Mutating a minibinder against a DUF1902 protein

The site on this DUF1902 domain-containing protein from Alcaligenaceae mixes oily side chains with acidic and basic ones, spread over helices, strands and loops. A binder has to shield the nonpolar surface from water without burying a charge that has no partner. The structures here are computer models, so every effect on binding is a prediction, not a measurement.

Target: MYRVGLPFWKQVARAGLRVSFRVDVSYDKEAQVYLATSPDLKGFIVEAASMDELAREANEVVCMLMETKLHSSKAKAEPIYHHIGAAVASA

Starting minibinder, 85 residues: HRPPEIININGYIIPGYKVSKKGRKYIKEIIKEIKEEDTIQDIIDMIILIILFFYFVRKGGPSKEVIKIFLILFLDFLKDIEEDQ

The two are predicted to dock like this:
């Protein structure tokens, strides 16, 4: 998959090809929430009390950001979750 | 349990809770950076496209199909750069 932030990534996504972005997930113990941000997709930030809720909100944020950046609702981007301190698989 | 909040980042609305200090710090930092980084990346991509176009000119000239594709992509980049401002 082509990563968001690489040359021509907007054009790759507009062509209907799959694009991905890294998501760094950490847990804020004081606030008792998971925090997800992305080094690739600027403007991506999600906080949720559970990982299930985080994934659902992340999908909404991705759709809104892609629509804003690409002026199109066709583009899809796949998050690649990376837990800070350890890699997080898609499970 | 806190009530839901709506987070607005550069005209983008994110439903959720803003309870963490890390989250608030990130929003403050990213608002300053989003437009600048998007503009720089789009300008670089347009420069790469122009270089590729001149490569085709040197190899004997682009076909009608290559010219059409270049114009479509060039207009895409111009629109992206305008909206990054």
């Amino acid at each position: 998959m082509y990563r968001v932030g690489l040359p021509f990534w907007k054009q790759v996504a507009r062509a209907g090809l799959r694009v991905s972005f890294r998501v760094d997930v950490s847990y804020d113990k004081e606030a008792q929430v998971y925090l997800a941000t992305s080094p690739d997709l600027k403007g991506f930030i999600v906080e949720a009390a559970s990982m299930d809720e985080l994934a659902r909100e992340a999908n909404e944020v991705v759709c809104m950001l892609m629509e804003t950046k690409l002026h199109s609702s066709k583009a899809k981007a796949e998050p690649i979750y990376h837990h800070i301190g350890a890699a997080v698989a898609s499970a | 349990h806190r009530p839901p909040e709506i987070i607005n980042i550069n005209g983008y609305i994110i439903p959720g809770y803003k309870v963490s200090k890390k989250g608030r710090k990130y929003i403050k930092e990213i608002i300053k950076e989003i437009k600048e980084e998007d503009t720089i990346q789009d300008i670089i991509d347009m420069i790469i496209l122009i270089i590729l176009f001149f490569y085709f000119v040197r190899k004997g000239g682009p076909s009608k199909e290559v010219i059409k594709i270049f114009l479509i992509l060039f207009l895409d980049f111009l629109k992206d750069i305008e909206e990054d401002q």

Mutations are always in the binder. Each trial is compared with the baseline, the best design up to that point.

Trial 1. D38T/D45Q is predicted to impair binding severely. In the baseline's first helix, D38 forms a salt bridge with target K69, while D45 rests against target P7 and F8 and hydrogen-bonds to the F8 backbone. The variant cannot be placed reliably on the target. Losing the carboxylates is a plausible cause, though either mutation could be responsible. The baseline stays.

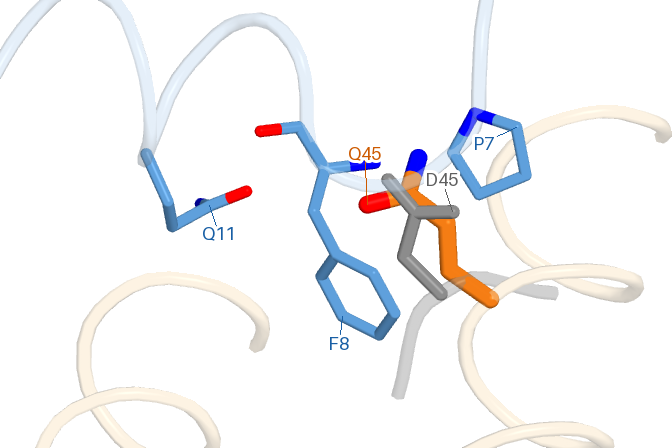
D45Q beside target P7, F8 and Q11, with the old side chain gray, the new one orange and target residues blue. Dashes in these pictures mark polar contacts in a single prediction; only those that persist from model to model count as bonds in the text.

Trial 2. V19T/S20N/E37D is predicted to impair binding and is dropped. In a binder loop, V19 lies against target V33 and makes a backbone hydrogen bond to target E47, while S20 touches target D28 and also bonds to E47. Binder E37 only grazes target K42. The variant has no dependable pose, so the idea that the altered loop fits the target's strands less well remains a guess.

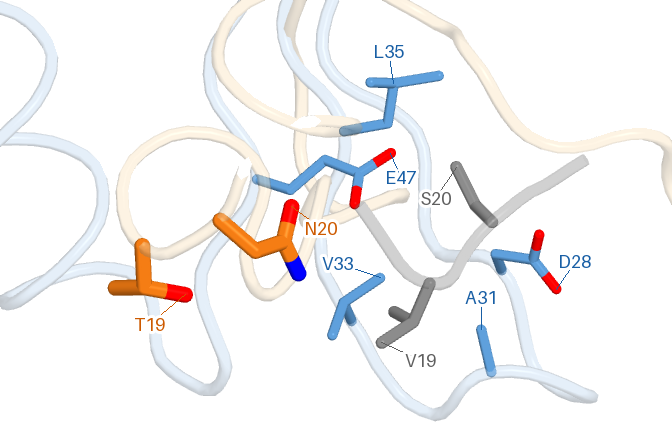
S20N and V19T laid onto the earlier pose, near target D28, V33 and E47.

Trial 3. With P15N/V19N/D42V, predicted binding is about unchanged. Binder P15 has no lasting contact, and N15 just reaches target E47. N19 gives up valine's contacts with target V33 and E47 and brushes A31 instead. In the first helix, V42 cannot keep the salt bridge from D42 to target K10. These interactions appear dispensable here, unless the mutations offset one another. None is kept.

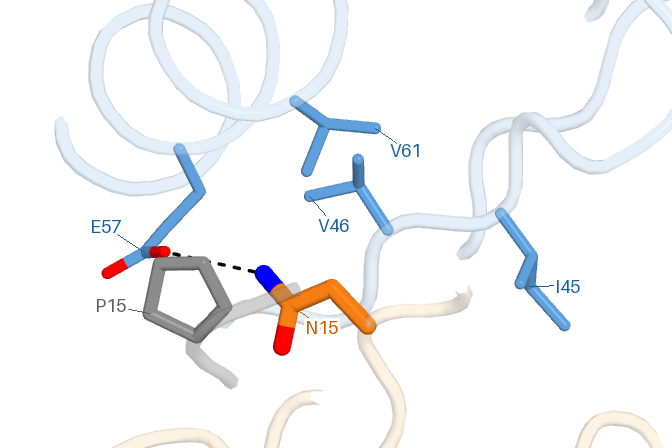
P15N with the old binder laid onto the new pose, near target I45, V46, E57 and V61.

Trial 4. Y17F/K79R also leaves predicted binding much as it was. Neither the loop position 17 nor position 79 in the second helix holds a steady target contact, before or after. Removing a hydroxyl and exchanging one positive side chain for another probably matter little at such positions. The baseline stands.

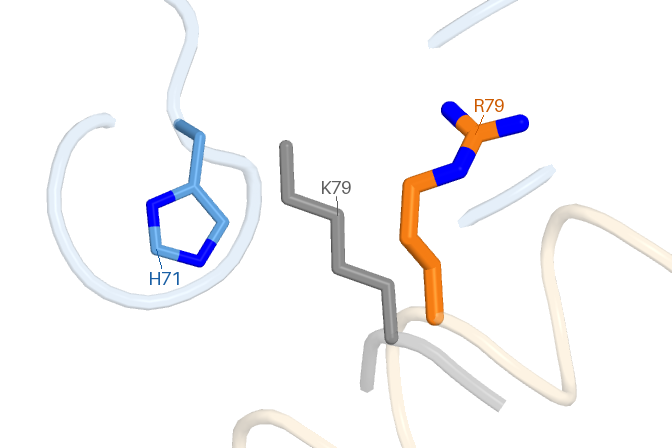
K79R and target H71.

Trial 5. Y26F/Q41L/D45I is predicted to impair binding sharply and is discarded. All three positions lie in the first helix. Y26 sits against target T37 and I45, Q41 hydrogen-bonds to the backbone of target G5, and D45 bonds to that of target F8. No trustworthy pose emerges for the variant. Each replacement removes a polar group, which could leave target backbone unpartnered. D45 is also replaced in trial 1, which casts suspicion on its loss without isolating it.

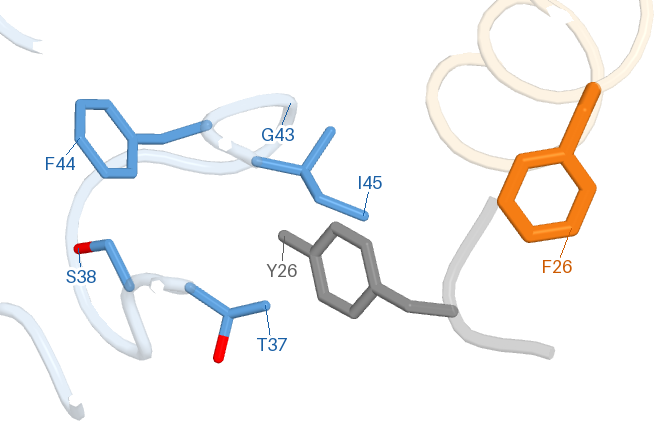
Y26F laid onto the earlier pose, near target T37, F44 and I45.

Trial 6. The pair K22Y/D38Q is predicted to impair binding. Binder K22, early in the first helix, leans on target L35, and D38 pairs with target K69. Glutamine can hydrogen-bond but offers lysine no opposite charge, and tyrosine puts a bulky ring where a flexible chain was. With the variant's placement uncertain, either could account for the result. The baseline is retained.

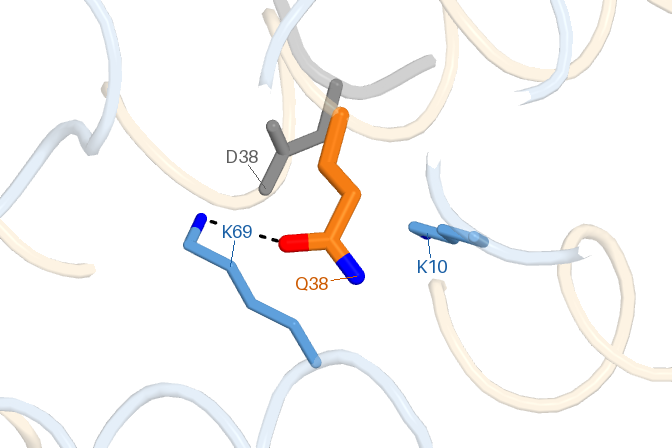
D38Q with target K10 and K69.

Trial 7. E37D/D38N/L49I is predicted to impair binding by a wide margin and is rejected. D37 shortens a side chain that hardly reaches target K42, N38 neutralizes the partner of target K69, and I49 reshapes a leucine that lies against target F8. Again the models settle on no reliable pose. Asparagine is nearly the shape of aspartate, so together with trials 1 and 6 this suggests that charge matters at position 38, although other mutations accompany it each time.

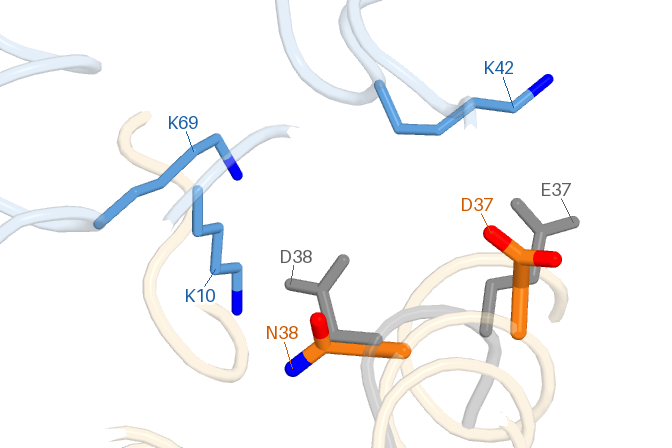
D38N and E37D with target K10, K42 and K69.

Trial 8. Predicted binding holds roughly level with Y12M/G23H/D84E. Binder positions 12 and 23 lose faint contacts, with target L65 and T68 and with target L35, I45 and E47 respectively. The longer E84 reaches target K10 to form a salt bridge. The pose also shifts: binder I6 meets target I45 as Y26 leaves it, and the loop's hydrogen bonds to target E47 disappear. Gains and losses may cancel, and the baseline stays.

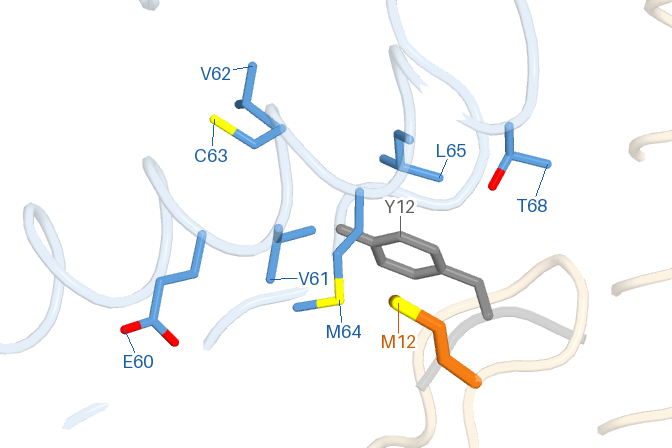
Y12M near target M64, L65 and T68.

Trial 9. S20T/F77I is predicted to improve binding and becomes the baseline. T20 has no steady contact where serine met target D28 and E47, and binder V19 loses its backbone bond to E47. In the second helix, I77 keeps phenylalanine's contact with target F8 but not with Q11. Isoleucine may fit more comfortably beside the F8 ring, but the contact changes are all losses and do not explain the gain.

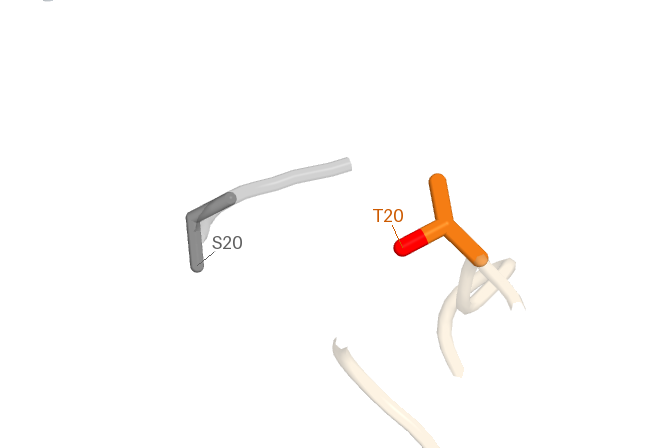
S20T, with the old binder laid onto the new pose and no target residue close enough to draw.

Trial 10. V19L/I34W/D38E is predicted to improve binding, and all three mutations carry forward. V19 has no steady contact in the baseline, whereas the longer leucine settles against target I45 and E47. In the first helix, W34 covers target G43 as well as the K42 that isoleucine touched. E38 keeps the salt bridge to target K69, and binder K18 gains one to target E57. A broad ring suits the flat surface that a glycine exposes, so better coverage is a reasonable explanation, though no single mutation can claim it.

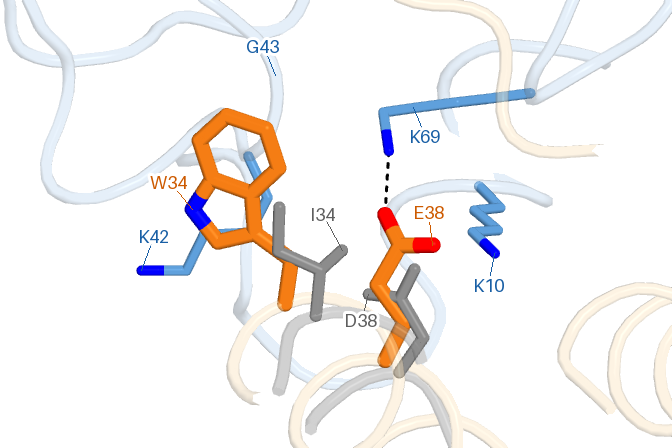
I34W and D38E with target K42, G43 and K69.

Trial 11. E38D/Q41L makes no clear difference to predicted binding and is not kept. D38 still pairs with target K69 and also touches target K42. Binder Q41 now only skims target G5 and W9, and leucine likewise skims G5. Elsewhere, binder R2 replaces K18 as the partner of target E57, while binder P4 gains target M64 and I13 leaves target T68. Either acid seems to serve at position 38, and position 41 appears tolerant in this background.

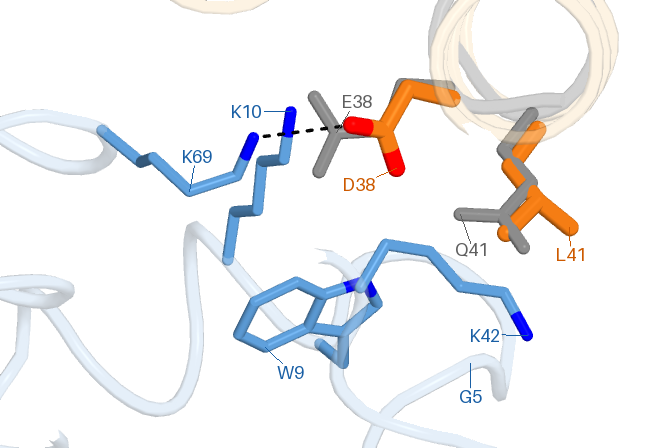
E38D and Q41L with target G5, W9, K42 and K69.

Trial 12. Combining W34L/L49T is predicted to impair binding. L34 still meets target K42 but no longer covers G43. The smaller, more polar T49 scarcely reaches target F8, against which leucine was seated. Binder L73 picks up contact with F8, apparently without making up the difference. Both mutations reduce nonpolar coverage, a likely reason for the setback, and the baseline is unchanged.

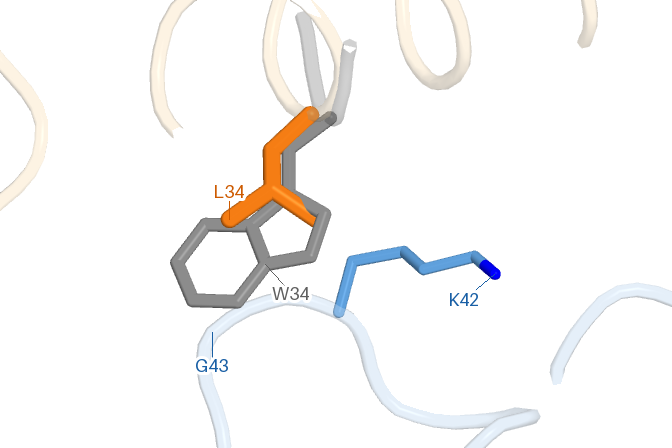
W34L with target K42 and G43.

Trial 13. I13P/K18P is predicted to improve binding and is adopted. I13, in the binder's second strand, touches target T68, and loop residue K18 forms a salt bridge with target E57. Neither proline keeps a steady contact, and binder D80 loses a hydrogen bond to target Q11. However, binder P4 now nestles against target E60, V61 and M64. Proline restricts the backbone, so the benefit may be indirect, holding the binder's N-terminal region in a shape that fits this target helix.

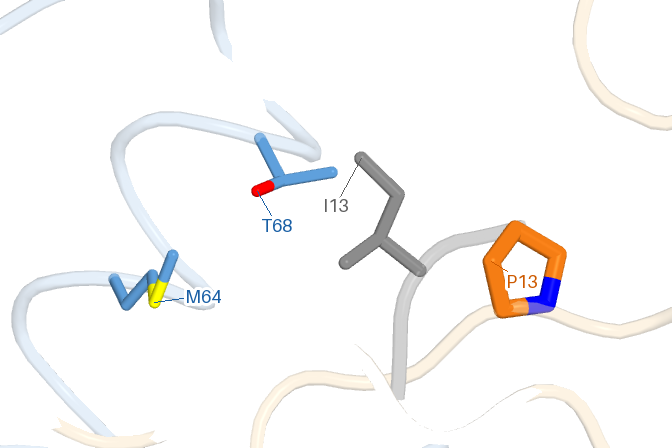
I13P near target M64 and T68.

Trial 14. P15A/F54L is predicted to impair binding, so the baseline stays. Binder P15 now lies against target M64 and L65. Alanine instead touches target V61 and L65 and makes backbone hydrogen bonds to G43 and I45. Binder I6 and P18 gain contacts, but Y17 comes away from target E57, E60 and V61. Position 54 has no steady contact either way. Losing the tyrosine's packing may outweigh the new bonds, though an effect of F54L on the fold is also possible.

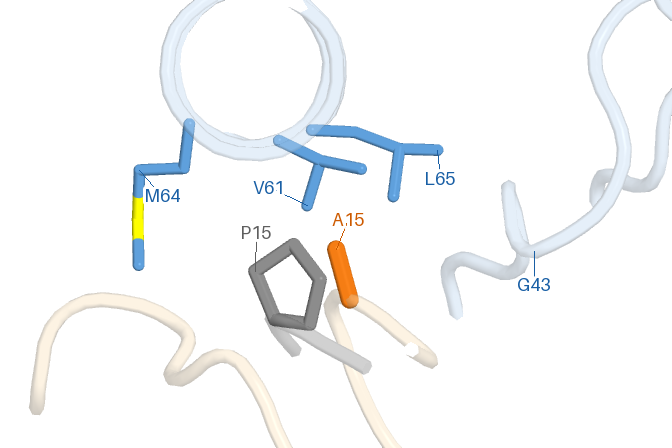
P15A with target G43, V61, M64 and L65.

Trial 15. For I14V/T20S, the models predict impaired binding. Binder I14 rests on target G43, which the shorter valine hardly reaches. In this baseline T20 both hydrogen-bonds to target E47 and presses against it; serine, lacking the methyl, keeps only the bonds. Some contacts form elsewhere, including binder Y12 with target K42, but binder P15 leaves target M64 and L65, and Y17 leaves E57. Small trims may thus loosen a wider surface. Neither mutation is kept.

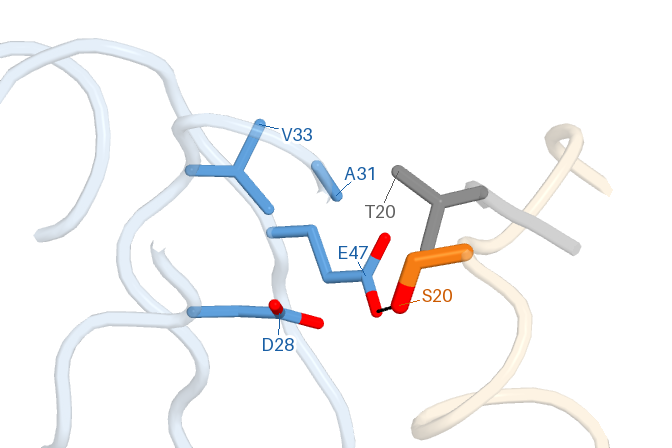
T20S with target D28, V33 and E47.

Trial 16. I14V/G23N/F54L is predicted to impair binding and is set aside. V14 loses target G43, N23 makes only glancing contacts as glycine did, and position 54 stays off the target. Binder Y12 again gains target K42, while P4 leaves target M64 and P15 leaves M64 and L65. The resemblance to trial 15 points toward I14V, but F54L also appears in trial 14, so the cause stays unresolved.

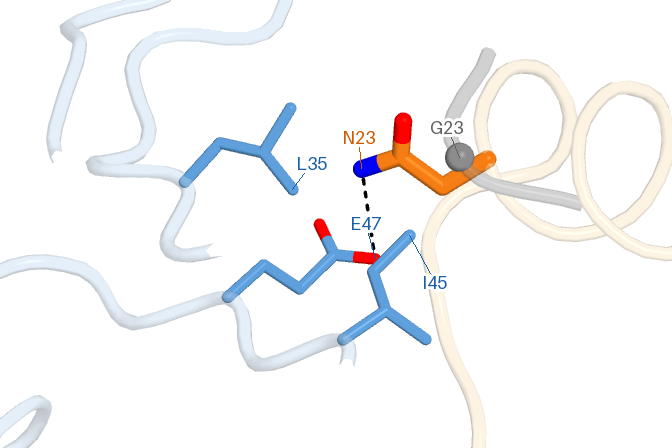
G23N with target L35, I45 and E47.

The best design comes from trial 13 and carries I13P/K18P/V19L/S20T/I34W/D38E/F77I. It is predicted to bind far better than the start, with a confidently modeled interface.

Final sequence: HRPPEIININGYPIPGYPLTKKGRKYIKEIIKEWKEEETIQDIIDMIILIILFFYFVRKGGPSKEVIKIFLILFLDILKDIEEDQ

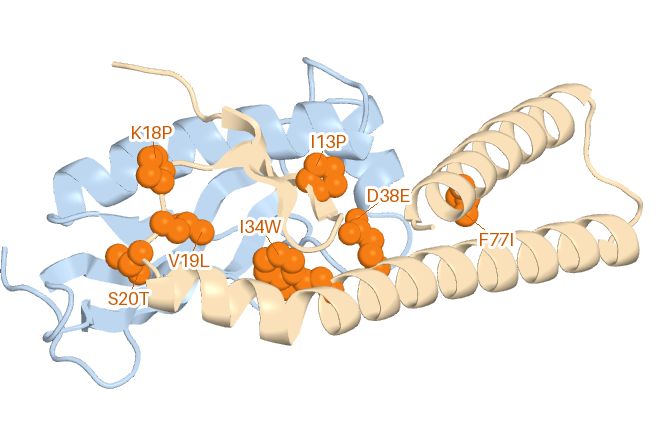
The final complex, with the target pale blue, the binder pale orange and the side chains that differ from the start as orange spheres.

The predictions favor nonpolar coverage bordered by acids, with the caution that every trial changes several residues. Target P7 and F8 are covered by aliphatic side chains, binder I48 on both and L49 and I77 on F8, while binder D45 hydrogen-bonds to the F8 backbone. At target G43, the models prefer the reach of binder I14 and W34. The target helix from E57 to L65 takes binder P4, I6, P15 and Y17, perhaps helped by prolines at 13 and 18. Target E47 takes packing from binder L19 and both packing and hydrogen bonds from T20.

Among the charges, the best support is for aspartate or glutamate at binder position 38, facing target K69. Binder E37, D42 and the D76/D80 pair meet target K42, K10 and R14 respectively, though salt bridges to target K10 and E57 can be lost without a net predicted cost. The predictions argue against neutralizing binder positions 38 or 45, shrinking 14, 20, 34 or 49, and changes that pull P15 or Y17 off the target helix.